A tryptophan on a helix near the C-terminus, with leucines nearby and charged residues on either side, marked the binding site on NfuA, an Fe/S biogenesis protein from Porphyromonas macacae. Its partner was an 80-residue helical minibinder. Nothing here was measured: every structure and every effect is a prediction.

Target sequence: MSFTFDSVKEVLERQVQPRLAQHGGGVKLCDVSEEGEVRISFTGHCCTCPAQEATLNSMVSETLKNAFPQESLTLIAVNTVDDDLWNMAKTILQHKTEV

Starting binder: SSPTDIELQKVVDKVLDLLDEYEDVKAKIKAKGGLPSKKDRAELKKILKKIIKTLEDNIDILSDDEKMLLKKFKKFEAQQ

In silico complex, binder last:
Amino acid sequence: MSFTFDSVKEVLERQVQPRLAQHGGGVKLCDVSEEGEVRISFTGHCCTCPAQEATLNSMVSETLKNAFPQESLTLIAVNTVDDDLWNMAKTILQHKTEV
Amino acid sequence: SSPTDIELQKVVDKVLDLLDEYEDVKAKIKAKGGLPSKKDRAELKKILKKIIKTLEDNIDILSDDEKMLLKKFKKFEAQQ
């Protein structure tokens, strides 16, 4: 399986998302770099407990390493997705300009 | 409006322009296909640093919401 944004997204959707959905949570793929960095964001009930997050990070990392065994990948959990941050920023900043 | 409102509007306009620039560069990188290179990521990071500096240089006139945005941009930068 080639290492691409779409293939990583498919692995997450097929092998990770169903497990998270059982508990009211989800995962979003934020970025995949040429250097093998995979940035994800946990959503819903999965992002509320630091101890649970550590367990989820380990599970996702193992799943990705099993799917891409020839890649030197590193999983990085992030709290903010750039699209969400950009939308929030524009909302806040454009609201202030109305005053 | 007050002089502070005028100064804040200049800051807001600059940040909005930088947000659009970031999106435009990201779209160009995505259109090339493949995974973003180290150079591509450095270009995006440079724009992000300009957003952060613009807000930091003017922190005394920012609202609480805008200060919260600055914190979120800094956290986002650290994750890049």

The binder's first and third helices lay against the target helix bearing Trp86, while a binder loop reached the strand around target Val32. Each design was made from the best so far, the incumbent, and compared with it.

The first design put serine in place of Phe76, which rested on target Asp82, Leu85 and Trp86 from the third helix. The swap was computed to be unfavorable. No reliable binding arrangement emerged, probably because serine was too small and polar to cover that patch.

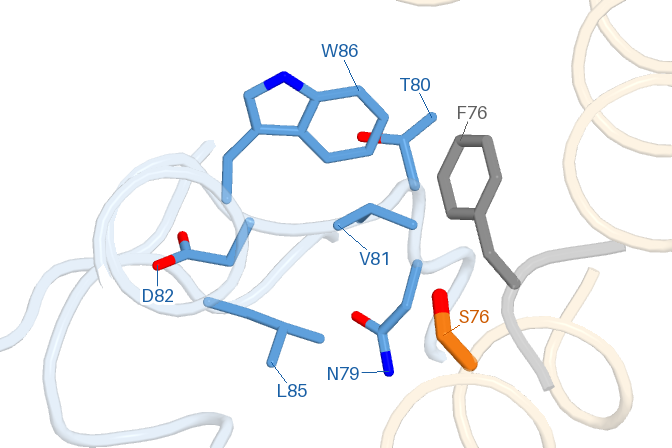
Serine in place of binder Phe76 near target Asp82, Leu85 and Trp86, with the old side chain gray, the new one orange and target residues blue. Throughout, dashed lines are the polar contacts of just the one model drawn; some don't hold up in repeat predictions, and the text doesn't count them.

Next came proline in place of Ser63, a loop residue that grazed target Lys96. Predicted affinity stayed about level. The proline made no lasting contact, but there had been little to lose.

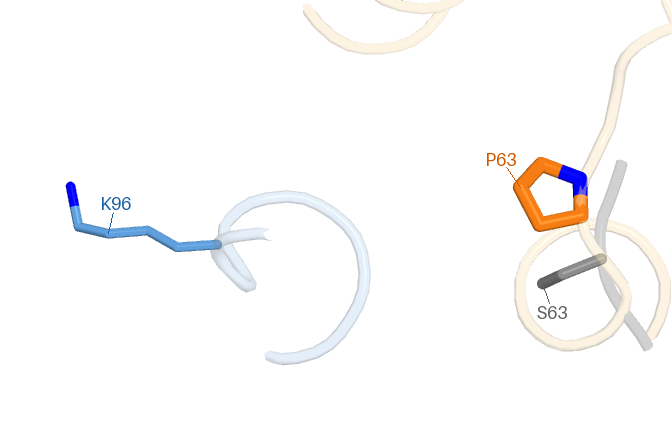
Proline in place of binder Ser63, with target Lys96.

Tryptophan in place of Glu66 was paired with lysine in place of Phe76. The glutamate had skimmed target Ile92, Leu93 and Lys96, and the phenylalanine had covered Asp82, Leu85 and Trp86. This design was expected to reduce affinity, and its placement on the target was uncertain. Losing the ring, as with serine, could have sufficed, though the tryptophan's share was unknown.

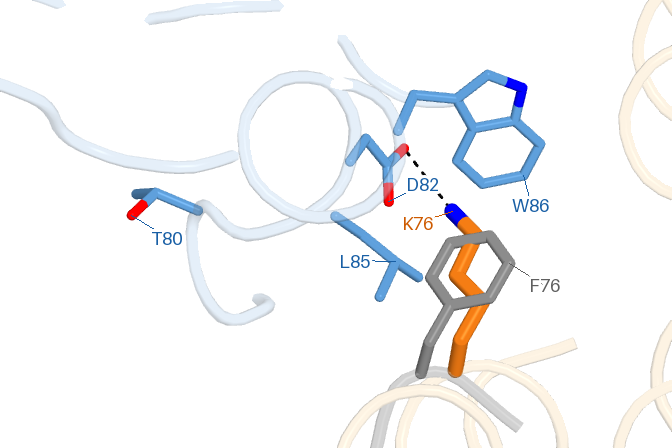
Lysine in place of binder Phe76, with target Asp82, Leu85 and Trp86.

Phenylalanine in place of Leu35 altered the loop residue that nestled against target Phe3, Thr4, Val32, Ser33 and Glu34. The computed effect was neutral. Yet the binder shifted, the ring found no stable partner, and binder Pro36 lost its backbone hydrogen bond to target Glu34. The contacts did not explain why this cost so little.

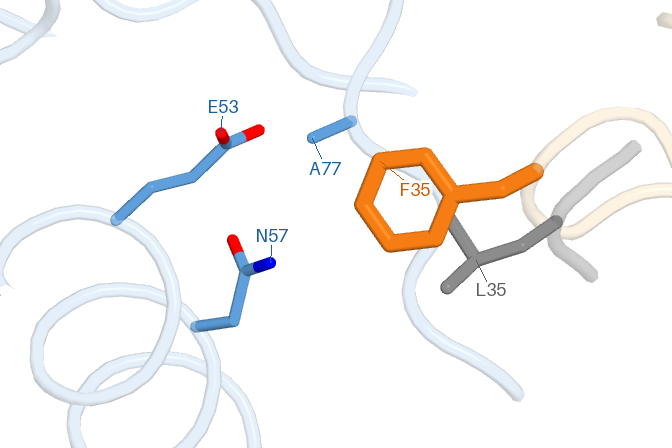
Phenylalanine in place of binder Leu35, with the old binder overlaid on the new pose and target Glu53, Asn57 and Ala77 drawn.

In the first helix, asparagine in place of Leu19 changed a residue that touched target Trp86 and Lys90 and made a backbone hydrogen bond to Trp86. Little change in affinity was expected. Asparagine still touched Trp86, but the hydrogen bond disappeared, as did binder Asp20's salt bridge to target Lys90. Binder Leu48 and Ile51 moved against the tryptophan, perhaps compensating.

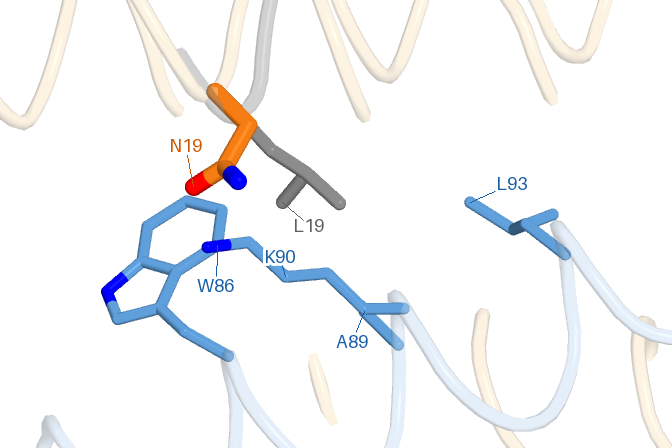
Asparagine in place of binder Leu19, with target Trp86, Ala89, Lys90 and Leu93.

Arginine in place of Gln9, which leaned on target Thr97, was computed to make no real difference. The arginine held no contact, suggesting that this edge of the interface contributed little.

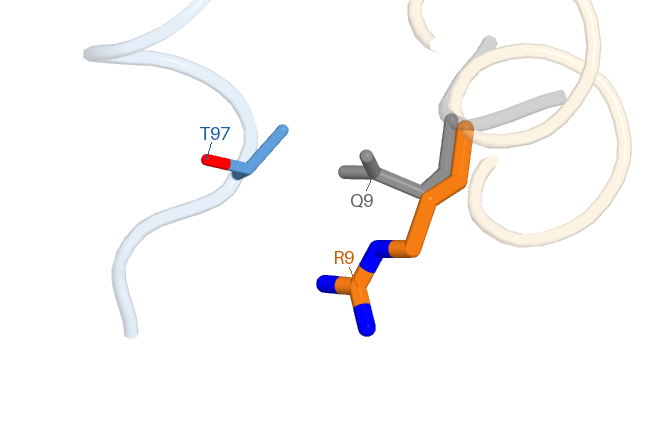
Arginine in place of binder Gln9, with target Thr97.

Serine in place of Gln79 shortened a residue that lay against target Val78 and formed a backbone hydrogen bond to target Arg39. The prediction was essentially unchanged. Serine kept both interactions, so neither appeared to need a long side chain.

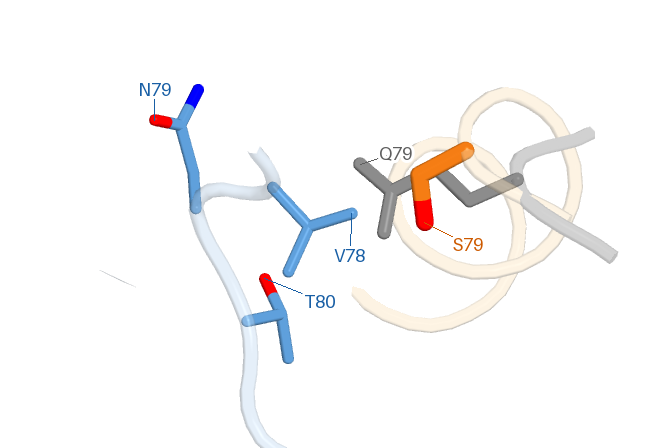
Serine in place of binder Gln79, with target Val78, Asn79 and Thr80.

Lysine in place of Leu44 changed a second-helix position that had no persistent contact with the target. This swap was computed to be favorable, and the design became the incumbent. The lysine also stayed clear of the target, although binder Gln79 gained a hydrogen bond to target Asn79. Any benefit was presumably indirect, perhaps through helix placement or attraction to the acidic target.

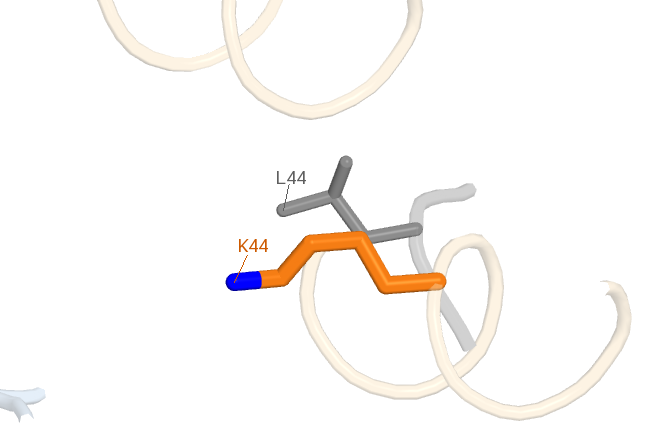
Lysine in place of binder Leu44, with no target residue near enough to draw.

With Lys44 carried forward, the next design put lysine in place of Leu35, the loop's contact with target Phe3, Thr4 and Val32 through Glu34. Affinity was expected to fall. Lysine only brushed Phe3 and Val32, and the bond from binder Gln79 to target Asn79 vanished. A charge probably suited this partly nonpolar niche less well than either leucine or phenylalanine had suited the binder loop.

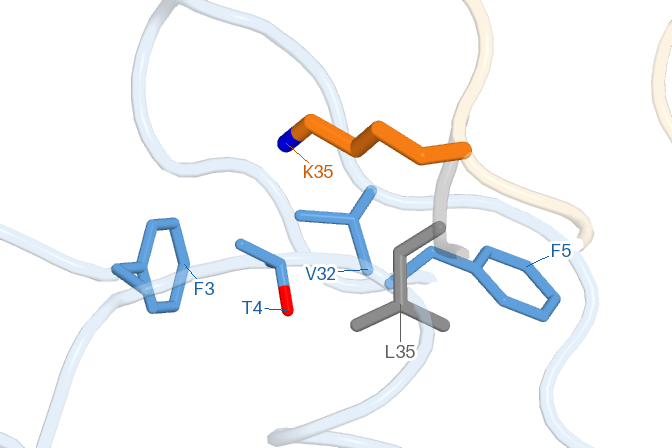
Lysine in place of binder Leu35, with the old binder overlaid on the new pose and target Phe3, Thr4 and Val32 drawn.

Tyrosine in place of Lys26 replaced the salt-bridge partner of target Asp82 and Asp83. The result was computed to be unfavorable. Tyrosine made no sustained contact, and binder Gln79 again lost its bond to target Asn79. The adjacent carboxylates likely needed a positive charge, which a phenol could not supply.

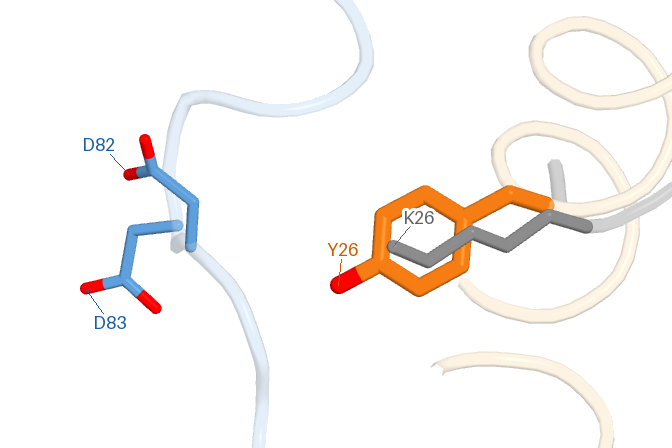
Tyrosine in place of binder Lys26, with target Asp82 and Asp83.

Another design combined methionine in place of Leu35, in its niche beside target Phe3 and Val32, with lysine in place of Ile51, which lightly touched target Trp86. Together they were expected to reduce affinity. Methionine kept most of the leucine's contacts, but the lysine did not engage the target, and binder Glu23 lost its salt bridge to target Lys90. A charge near the tryptophan was a plausible cause, though neither swap was tested alone.

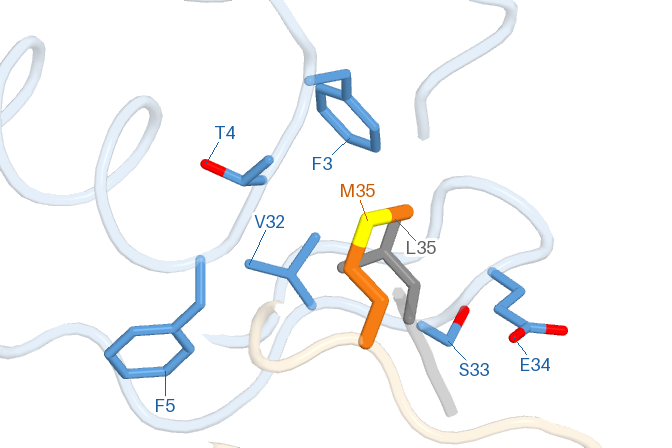
Methionine in place of binder Leu35, with target Phe3, Thr4, Val32 and Glu34.

Isoleucine in place of Glu66 followed, at the position skimming target Ile92, Leu93 and Lys96. It was computed to be neutral. Isoleucine settled against Leu93 and Lys96, and binder Val12 and Ser63 also reached that lysine, so added contact did not necessarily mean a better design.

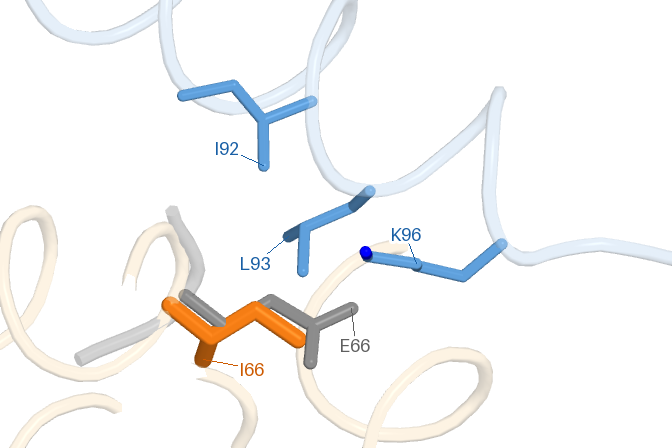
Isoleucine in place of binder Glu66, with target Ile92, Leu93 and Lys96.

Glutamine in place of Glu66, on the fringe of target Ile92, Leu93 and Lys96, came with glutamate in place of Gln79, which touched target Val78 and hydrogen-bonded to Arg39 and Asn79. The pair was expected to enhance affinity, and both swaps entered the incumbent. Gln66 remained peripheral, while Glu79 kept the old contacts and added a hydrogen bond to the backbone of target Thr80. Carboxylates accept such bonds well, but the credit could not be divided between the swaps.

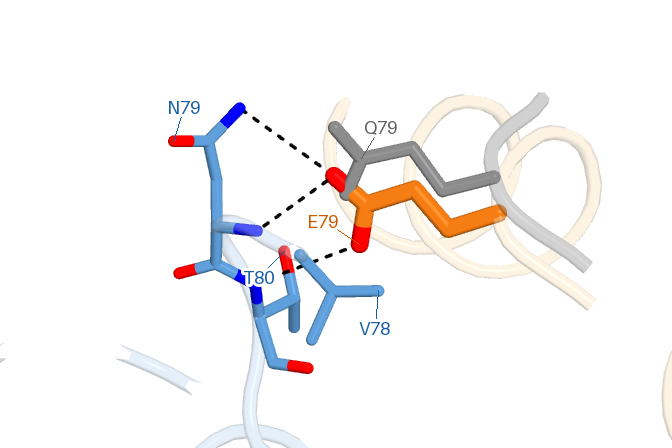
Glutamate in place of binder Gln79, with target Val78, Asn79 and Thr80.

Leucine in place of Glu23 was then joined by tryptophan in place of Phe76. The glutamate had touched target Trp86 and formed a salt bridge with Lys90, and the phenylalanine had covered target Thr80, Asp82, Leu85 and Trp86. This combination was computed to be strongly unfavorable. Leu23 still touched Trp86 but could not pair with Lys90. The larger ring lost contact with Trp86, and binder Leu19 lost its hydrogen bond to it. Either swap, or both, may have disturbed the center of the interface.

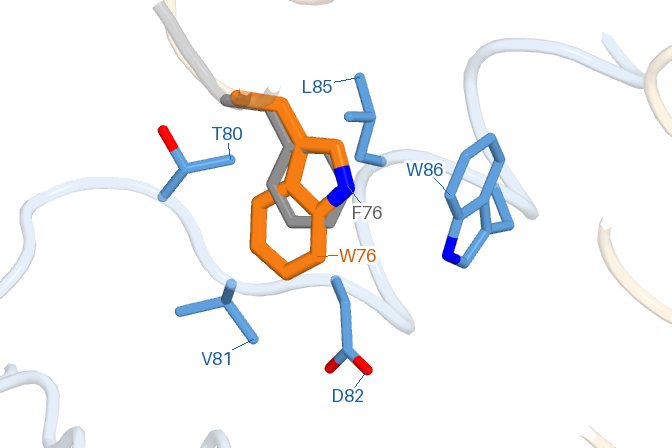
Tryptophan in place of binder Phe76, with target Thr80, Asp82, Leu85 and Trp86.

Serine in place of Pro36 changed the loop residue whose backbone bonded to that of target Glu34. An enhancement of affinity was expected, making this design the incumbent. Serine kept that bond and added hydrogen bonds to target Asp31 and the backbone of Val32, plausibly because it offered a hydroxyl and an amide hydrogen that proline lacks. Elsewhere, binder Tyr22 gained a hydrogen bond to target Asp82, while binder Glu79 lost its bond to target Arg39.

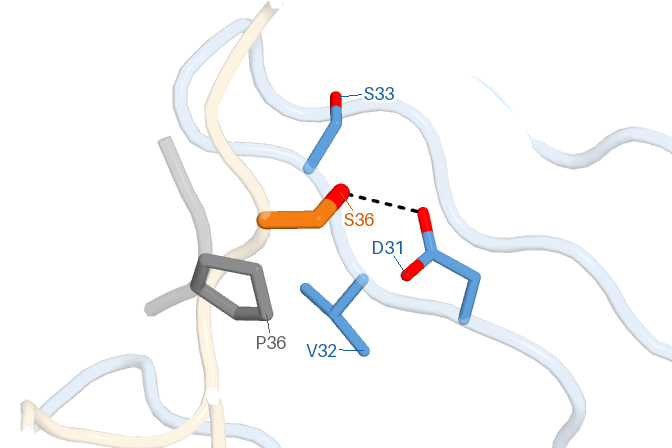
Serine in place of binder Pro36, with target Asp31, Val32 and Ser33.

Lysine in place of Arg41, by then salt-bridged to target Glu35, was combined with tryptophan in place of Ile51, by then resting on target Trp86. The design was computed to be unfavorable. Lysine paired with both Glu35 and Glu37, but the new tryptophan left Trp86 and merely grazed target Leu93, and binder Tyr22 lost its hold on target Asp82. Excess bulk at position 51 was a possible cause, though not an isolated one.

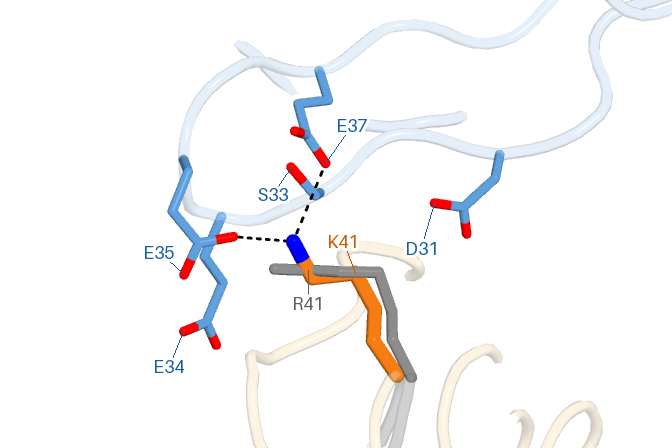
Lysine in place of binder Arg41, with target Asp31, Glu35 and Glu37.

The best design overall carried Ser36, Lys44, Gln66 and Glu79. It was predicted to be far better than the starting binder, with a confidently modelled interface.

Final binder: SSPTDIELQKVVDKVLDLLDEYEDVKAKIKAKGGLSSKKDRAEKKKILKKIIKTLEDNIDILSDDQKMLLKKFKKFEAEQ

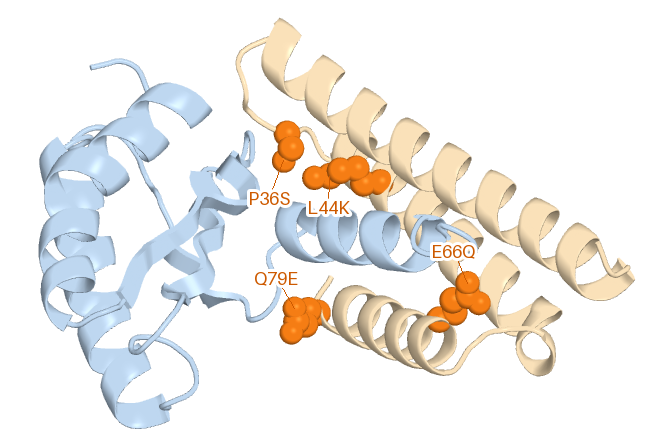
The final complex, with the target pale blue, the binder pale orange and side chains that differ from the start as orange spheres.

The predictions favored a nonpolar face against the target helix from Leu85 to Leu93, supplied by binder Val12, Val15, Leu16, Leu19, Ile51, Leu69, Phe73 and Phe76. Phenylalanine suited position 76 beside target Trp86, as every design replacing it fared worse. Around that core, they favored a positive charge at binder position 26 for target Asp82 and Asp83. The best design also retained binder Glu23 opposite target Lys90, and Tyr22 bonded to target Asp82.

At the target's strand, the predictions favored leucine at binder position 35 and a small hydrogen-bond donor at 36. They also favored lysine at 44, away from the interface, and glutamate at 79 together with glutamine at 66. Positions 9 and 63 tolerated the swaps tried. The changes to avoid were a small polar residue at 76, lysine at 35 and loss of the charge at 26, with charge or bulk at 51 and a nonpolar residue at 23 suspect only on the evidence of paired swaps.